Nanobody mutations at a helical face of a Colwellia GGDEF domain protein

The site on this GGDEF domain-containing protein, from an unclassified Colwellia, posed a problem of mixed chemistry. Small hydrophobic side chains lay among polar and charged ones, so a binder had to bury the former without depriving the latter of hydrogen bonds.

Target sequence: MSCSLTGALNRIGLRKCFDQLTPTDLQNLSIIFLNIDNYQDLSPNYGQPMADKILQLFVGEINITCRSSDTLVRWNTEEFLLACPDTTLAQAVAVADKIRANIVDSAWPKGIQLSCSTGVAQMHDEDLNHFVARANKALYKAKNTGSNRTAAA

Starting nanobody: QVQLQESGGGVVGPGGSLRLACAFSGRVDFIDLMAWFRQTPGEERDFVAAISLKTGNTSYGDFVEGRFTITRDNAKNTVNLQMNFLKPEDTADYYCAAVQLDFDEPTEDYWGQGTQVTVSS

Predicted structure:
Amino acid sequence: MSCSLTGALNRIGLRKCFDQLTPTDLQNLSIIFLNIDNYQDLSPNYGQPMADKILQLFVGEINITCRSSDTLVRWNTEEFLLACPDTTLAQAVAVADKIRANIVDSAWPKGIQLSCSTGVAQMHDEDLNHFVARANKALYKAKNTGSNRTAAA
Amino acid sequence: QVQLQESGGGVVGPGGSLRLACAFSGRVDFIDLMAWFRQTPGEERDFVAAISLKTGNTSYGDFVEGRFTITRDNAKNTVNLQMNFLKPEDTADYYCAAVQLDFDEPTEDYWGQGTQVTVSS
Repeated sequence: MSCSLTGALNRIGLRKCFDQLTPTDLQNLSIIFLNIDNYQDLSPNYGQPMADKILQLFVGEINITCRSSDTLVRWNTEEFLLACPDTTLAQAVAVADKIRANIVDSAWPKGIQLSCSTGVAQMHDEDLNHFVARANKALYKAKNTGSNRTAAA
Repeated sequence: QVQLQESGGGVVGPGGSLRLACAFSGRVDFIDLMAWFRQTPGEERDFVAAISLKTGNTSYGDFVEGRFTITRDNAKNTVNLQMNFLKPEDTADYYCAAVQLDFDEPTEDYWGQGTQVTVSS
């Protein structure tokens, strides 16, 4: 299952991918939850077609940075989750930092300056919902302490 | 190829402060990120803080809540963790780690031997 605008999986697609992972795949599974900072300002200021274009370009920047084994999921309007098999928590933090740096340094249409906030977690002995919730909590900590930063669970 | 040595651990009372240091040497040009983790016996390692050697960006574990600050001393090839307002739950072995990103196949992360922090109530 995928989002037609961005090509990213949806939550149902994530569940199916997760259910297919072997115990070896799960040994070092990390996720990066990403939120585009101030996305709600884009449509009023630049129109919905520009806001949609920003989403497409944002996904493109993530795909350039991640490995082919990583899976990108659109969680809701401006939130994405990157699932990173065979990736330790420290490695996932480094990837999140690289994504954020690339977003800040990119040239966006109309001179827009874009950033994102990220929350990172590594899989414990837990179900998928609890795993995602830990990364989401870290994401909201990042947003509440100034945005454009990474927090990890 | 990368050697890490932690120092600065010790015993303090609640609300106290400690400053941890991690000296790194060897093939340091390939390091993307330096990080601190902590671990109590029988538990998984918790992420504490990280600093990118490429961007200077910092990140923190959610339990840190503004109490810790990671900095880099470029002249000495060290990263420091200033730990303020320490709580008993901060008691752990603290480990320095170096991360080199390899998008074809990540190599083993480099880890120090650890330094003990004890916050006695």

All structures were computed, and each effect rests on a model's assessment of the interface, not on measurement. Numbering is sequential along each chain rather than by an antibody scheme, and mutations always concern the binder.

Initially, binder Leu33 (CDR1), Val99 and Leu101 (CDR3), and framework Phe37 and Phe47 covered the target helix from Leu89 to Val95. Ser52, Thr55 and Asn57 of CDR2 hydrogen-bonded to target Asp97. This design was the first baseline.

1. Ser52 to Leu with Val99 to Asn gave a large predicted loss, and no reliable complex was modelled. Leucine could not reproduce serine's hydrogen bond to target Asp97, while asparagine put an amide where valine had packed on target Ala90 and Gln91. Either could have been responsible.

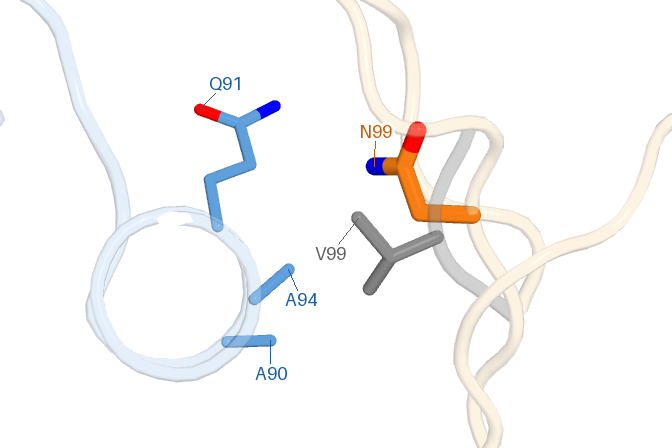
Val99 to Asn, overlaid on the baseline pose near target Ala90, Gln91 and Ala94, with the old side chain gray, the new one orange and target residues blue. Dashes in these pictures mark polar contacts in a single prediction; the text counts only contacts that most of the models share.

2. With Leu33 to Tyr and Asn57 to His, predicted affinity was far lower and the binding mode uncertain. Rings replaced a leucine resting on target Val93 and Ala94 and an amide bonded to target Asp97, possibly crowding both sites.

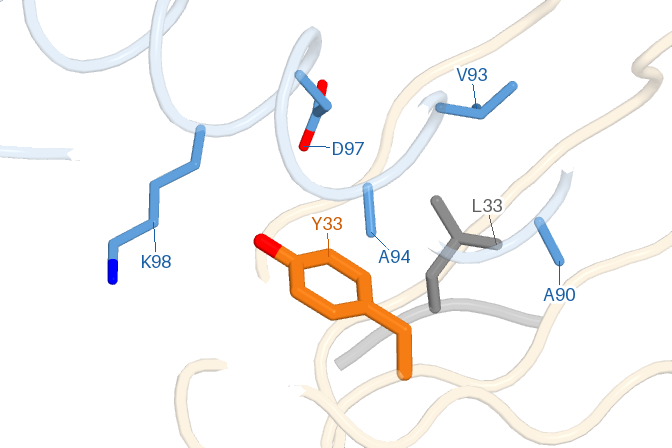
Leu33 to Tyr near target Val93, Ala94 and Asp97.

3. Combining Ala50 to Glu, Ser52 to Tyr and Leu101 to Tyr was computed to be highly unfavorable, leaving no dependable pose. All three added bulk: CDR2's Ala50 had grazed target Val93, Ser52 had bonded to Asp97, and Leu101 had covered Ala94 and Val95. A carboxylate beside the valine may also have been costly.

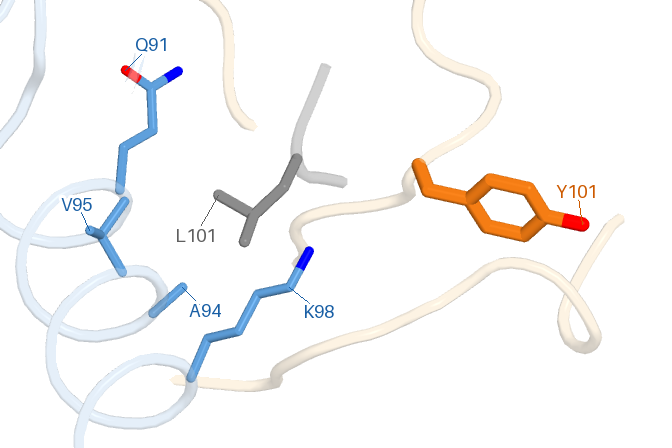
Leu101 to Tyr, overlaid on the baseline pose near target Ala94, Val95 and Lys98.

4. Glu105 to Phe and Asp109 to Glu, both in CDR3, produced a predicted gain and became the baseline. Glu105 had lacked a steady partner, whereas phenylalanine packed against target Arg67, a side chain well suited to contact with rings. The longer Glu109 kept the hydrogen bonds to target Thr88 and Gln91, its packing shifting from Gln91 to Thr88. Their contributions were not separated.

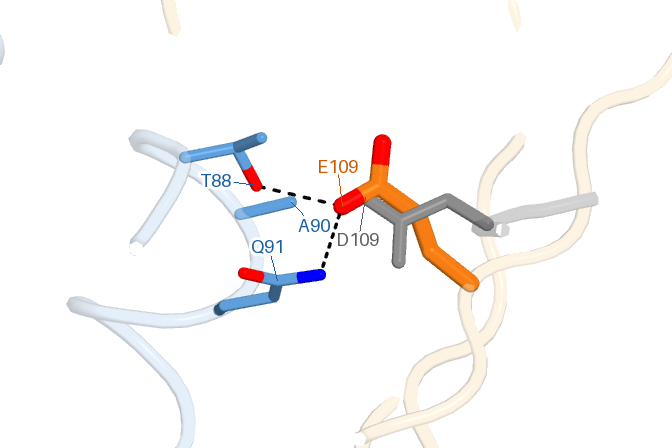
Asp109 to Glu beside target Thr88, Ala90 and Gln91.

5. Leu33 to Val with Asn57 to Arg lowered predicted affinity sharply, and the binder could not be placed with confidence. Valine may have fallen short of target Val93 and Ala94. Arginine introduced positive charge where Asn57, in this baseline, lightly touched target Asp97 and the positively charged Arg100.

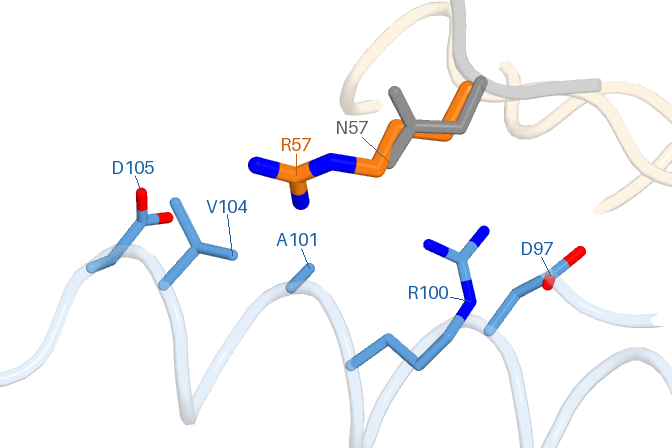
Asn57 to Arg near target Asp97, Arg100 and Ala101.

6. Thr55 to Ser and Leu101 to Asn were computed to be unfavorable. Position 55 touched target Asp97 only lightly either way, but Asn101 gave up leucine's packing on target Ala94 and Val95 and merely brushed Lys98. CDR3 contacts rearranged: binder Phe105 and Pro106 reached the vacated surface, while Glu109 lost its bond to target Gln91. Removing leucine's hydrophobic cover was the likelier cause.

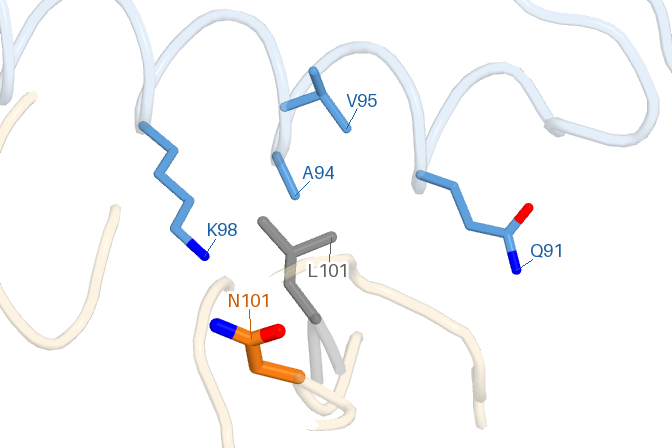
Leu101 to Asn near target Ala94, Val95 and Lys98.

7. A large predicted loss followed Ser52 to Lys, Thr55 to Ile and Phe105 to Asp, with no credible pose. Two hydroxyls near target Asp97 disappeared, as did the ring on target Arg67. The new charges looked complementary to those residues, but presumably could not compensate for poor fit.

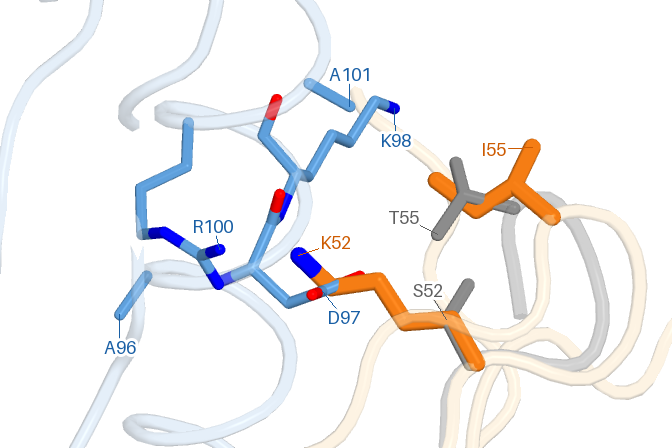
Ser52 to Lys and Thr55 to Ile, overlaid on the baseline pose near target Asp97, Arg100 and Ala101.

8. Ser59 to Ile, in CDR2, raised predicted affinity and was carried forward. Serine had packed only on target Thr150, whereas isoleucine also reached Val93 and Ala151, apparently filling nonpolar space between helix and strand. Binder Asp62 gained a salt bridge to target Lys141, although Tyr60 lost a backbone hydrogen bond to target Ala152 and Phe103 its packing on target Lys98. The net benefit belonged to this single mutation.

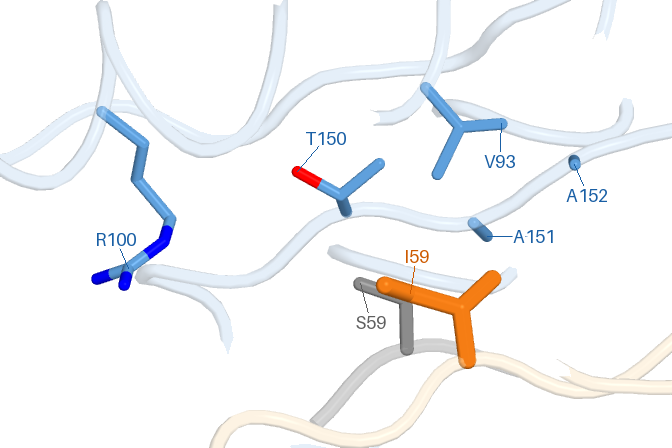
Ser59 to Ile among target Val93, Thr150 and Ala151.

9. Asn57 to Ser with Thr107 to Ala was computed to be favorable, and both joined the baseline. Position 57 exchanged a hydrogen bond to target Asp97 for one to Arg100; a compact hydroxyl, able to donate or accept, plausibly suited these opposite charges. In CDR3, alanine preserved threonine's packing on target Gln91.

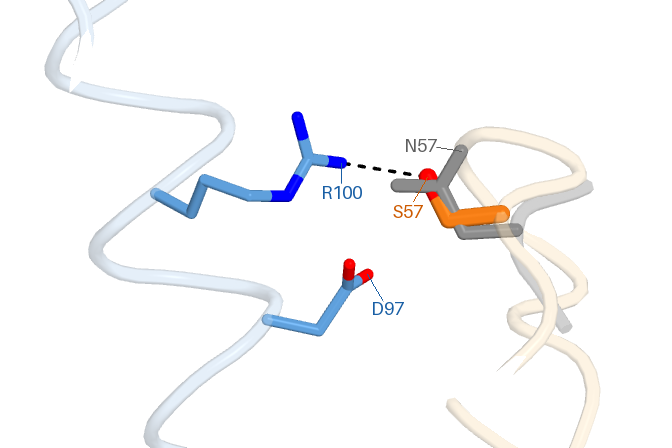
Asn57 to Ser beside target Asp97 and Arg100.

10. Predicted affinity fell steeply with Ser57 to Leu and Asp104 to Tyr. Leucine packed on target Asp97, Arg149 and Thr150 but forfeited the bond to Arg100, and binder Ile59 lost contact with target Val93. In CDR3, Asp104 had grazed target Arg67, while tyrosine found no steady partner. Covering charged groups with hydrocarbon probably cost more than the packing returned.

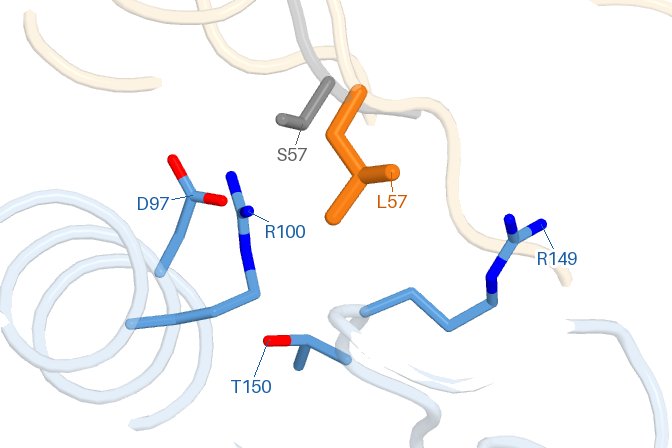
Ser57 to Leu among target Asp97, Arg100, Arg149 and Thr150.

11. Ser52 to Leu with Phe105 to Met brought a large predicted loss and an unresolved binding mode. Phe105's contact with target Arg67 was now a backbone hydrogen bond, which methionine could in principle retain. Suspicion therefore fell on leucine, again replacing a hydroxyl bonded to target Asp97.

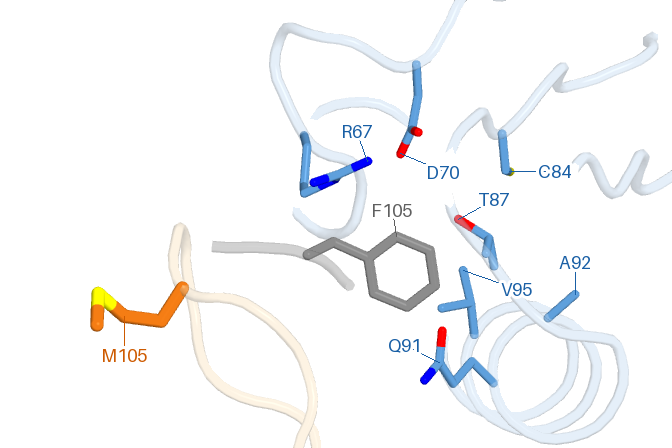
Phe105 to Met, overlaid on the baseline pose near target Arg67, Gln91 and Val95.

12. For Ser52 to Gly, Thr55 to Ser and Asp104 to Glu, predicted affinity was higher, and this mutant became the baseline. Gly52 surrendered its hydrogen bond to target Asp97, Ser55 kept threonine's, and Glu104 lost a faint contact with target Arg67. These contacts did not explain the gain. They did suggest that earlier substitutions at 52 had suffered from bulk more than from the missing hydroxyl.

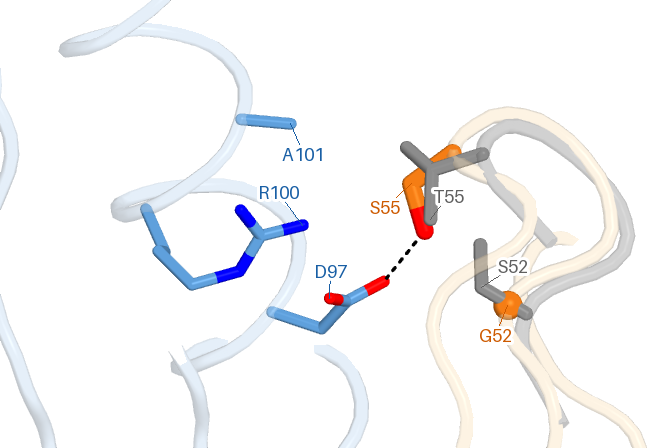
Thr55 to Ser and Ser52 to Gly near target Asp97, Arg100 and Ala101.

13. Leu33 to Met and Glu109 to Gln were computed to be strongly unfavorable, yielding no trustworthy complex. Both were conservative, yet methionine changed the shape presented to target Val93 and Ala94, and glutamine neutralized the group bonded to target Thr88 and Gln91. Either contact may have been exacting.

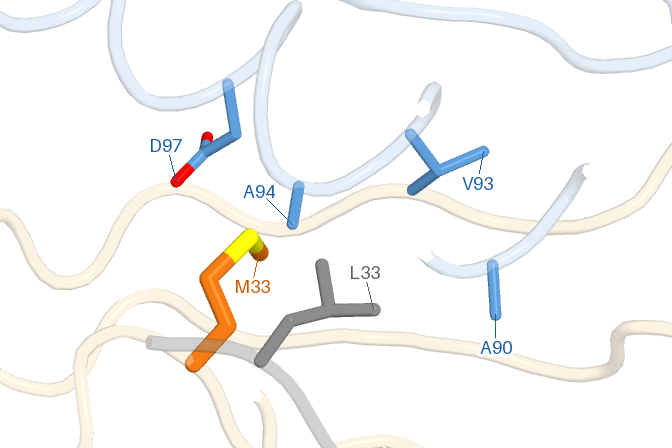
Leu33 to Met near target Ala90, Val93 and Ala94.

14. Ser57 to Tyr with Leu101 to Phe left predicted affinity much lower and the pose in doubt. Serine had by now bridged target Asp97 and Arg100, and leucine had fitted against Ala94, Val95 and Lys98. Rigid rings may have been too large for these spaces.

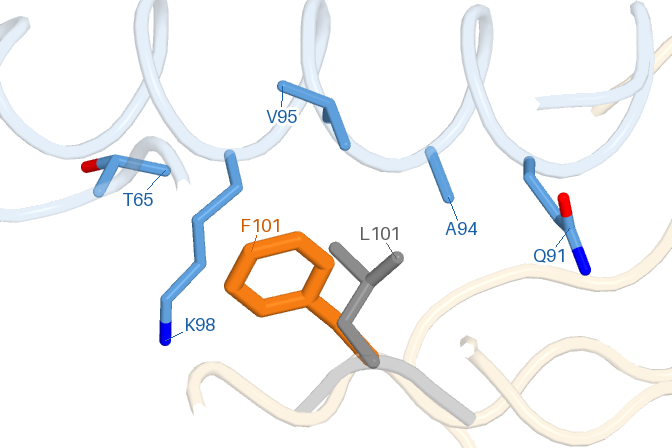
Leu101 to Phe near target Ala94, Val95 and Lys98.

15. Phe103 to Pro and Glu104 to Gly left predicted affinity essentially unchanged, and the baseline stood. Phe103 had only skimmed target residues Asn63 to Arg67, and Glu104 had no stable contact. Neither replacement engaged the target, so this part of CDR3 seemed to contribute little, although binder Ile59 also lost its packing on target Val93.

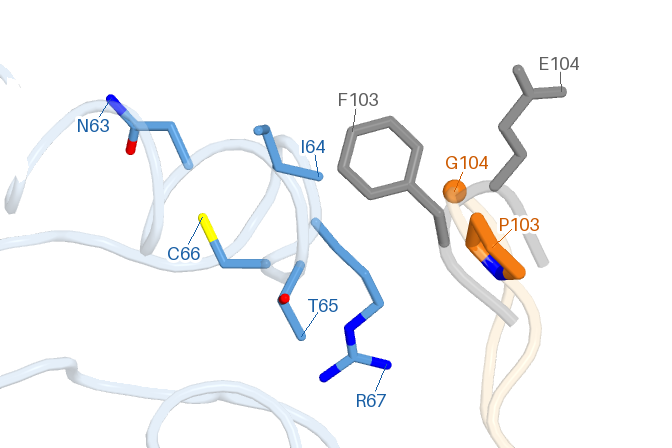
Phe103 to Pro and Glu104 to Gly near target Asn63 to Arg67.

16. Together, Leu33 to Phe, Ser55 to Gly and Phe103 to Tyr caused a large predicted loss, with no convincing placement of the binder. Since position 103 was peripheral, the likelier causes were the larger ring over target Val93 and Ala94 and the removal of a hydroxyl bonded to target Asp97.

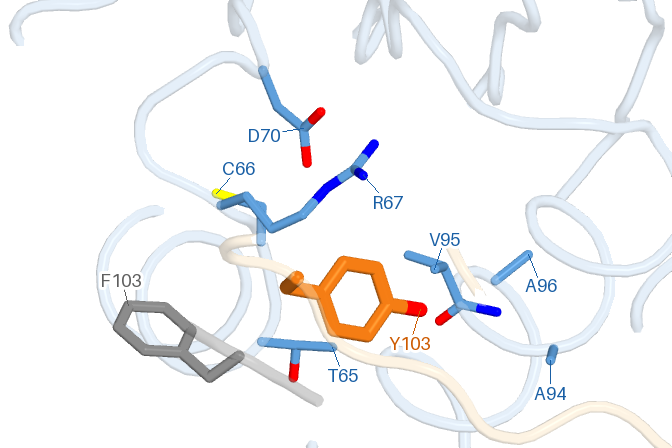
Phe103 to Tyr, overlaid on the baseline pose near target Thr65, Cys66 and Arg67.

17. Ser57 to Arg with Phe103 to Tyr was computed to be unfavorable. Arginine packed on target Ala101 but lost serine's bonds to Asp97 and Arg100 and lay near the latter, suggesting repulsion. Tyr103, like phenylalanine, only skirted target Ile64 to Arg67. Binder Asp62 gained packing on target Lys141, while Phe47 lost it on target Leu89.

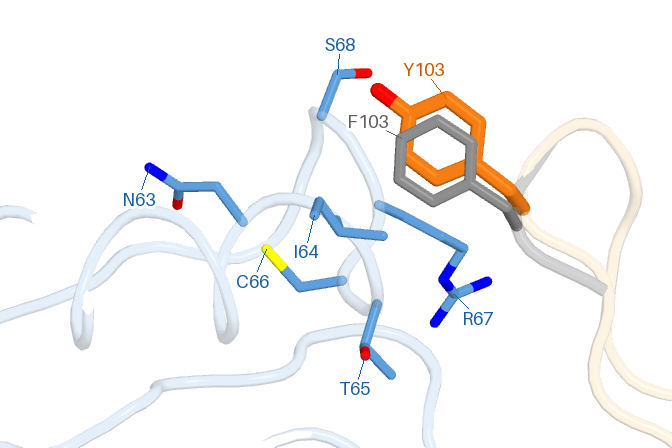
Phe103 to Tyr alongside target Asn63 to Ser68.

The best design overall was mutant 12, with a confidently modelled interface and predicted affinity far above that of the start. It carried Gly52, Ser55, Ser57, Ile59, Glu104, Phe105, Ala107 and Glu109.

Final nanobody: QVQLQESGGGVVGPGGSLRLACAFSGRVDFIDLMAWFRQTPGEERDFVAAIGLKSGSTIYGDFVEGRFTITRDNAKNTVNLQMNFLKPEDTADYYCAAVQLDFEFPAEEYWGQGTQVTVSS

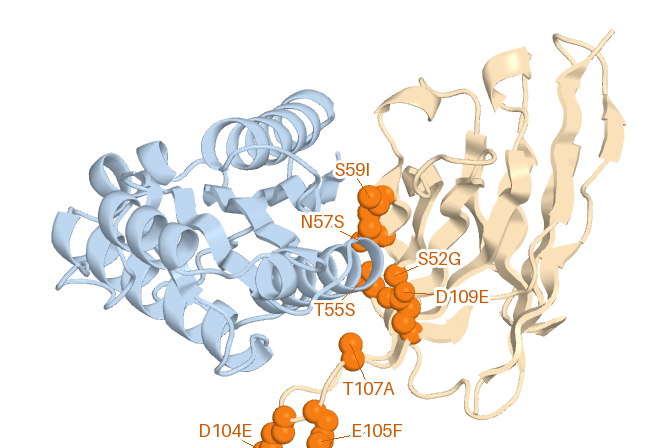
The final complex, with the target pale blue, the binder pale orange and side chains that differ from the start as orange spheres.

The predictions favored aliphatic cover of the target helix: binder Leu33 on Val93 and Ala94, Val99 on Ala90, Gln91 and Ala94, and Leu101 on Ala94, Val95 and Lys98. Binder Ile59, the only individually demonstrated gain, extended this cover to target Thr150 and Ala151, with framework Phe37 and Phe47 packing alongside. Around target Asp97 and Arg100, they favored small residues, with glycine at binder position 52 and hydroxyls at 55 and 57. Binder carboxylates held the margins, Glu109 at target Thr88 and Gln91 and Asp62 at target Lys141, while positions 103 and 104 appeared tolerant. The changes to avoid were bulk at 52, large or positive side chains at 57, and replacement of Leu33 or Leu101, although each was tested only alongside other mutations.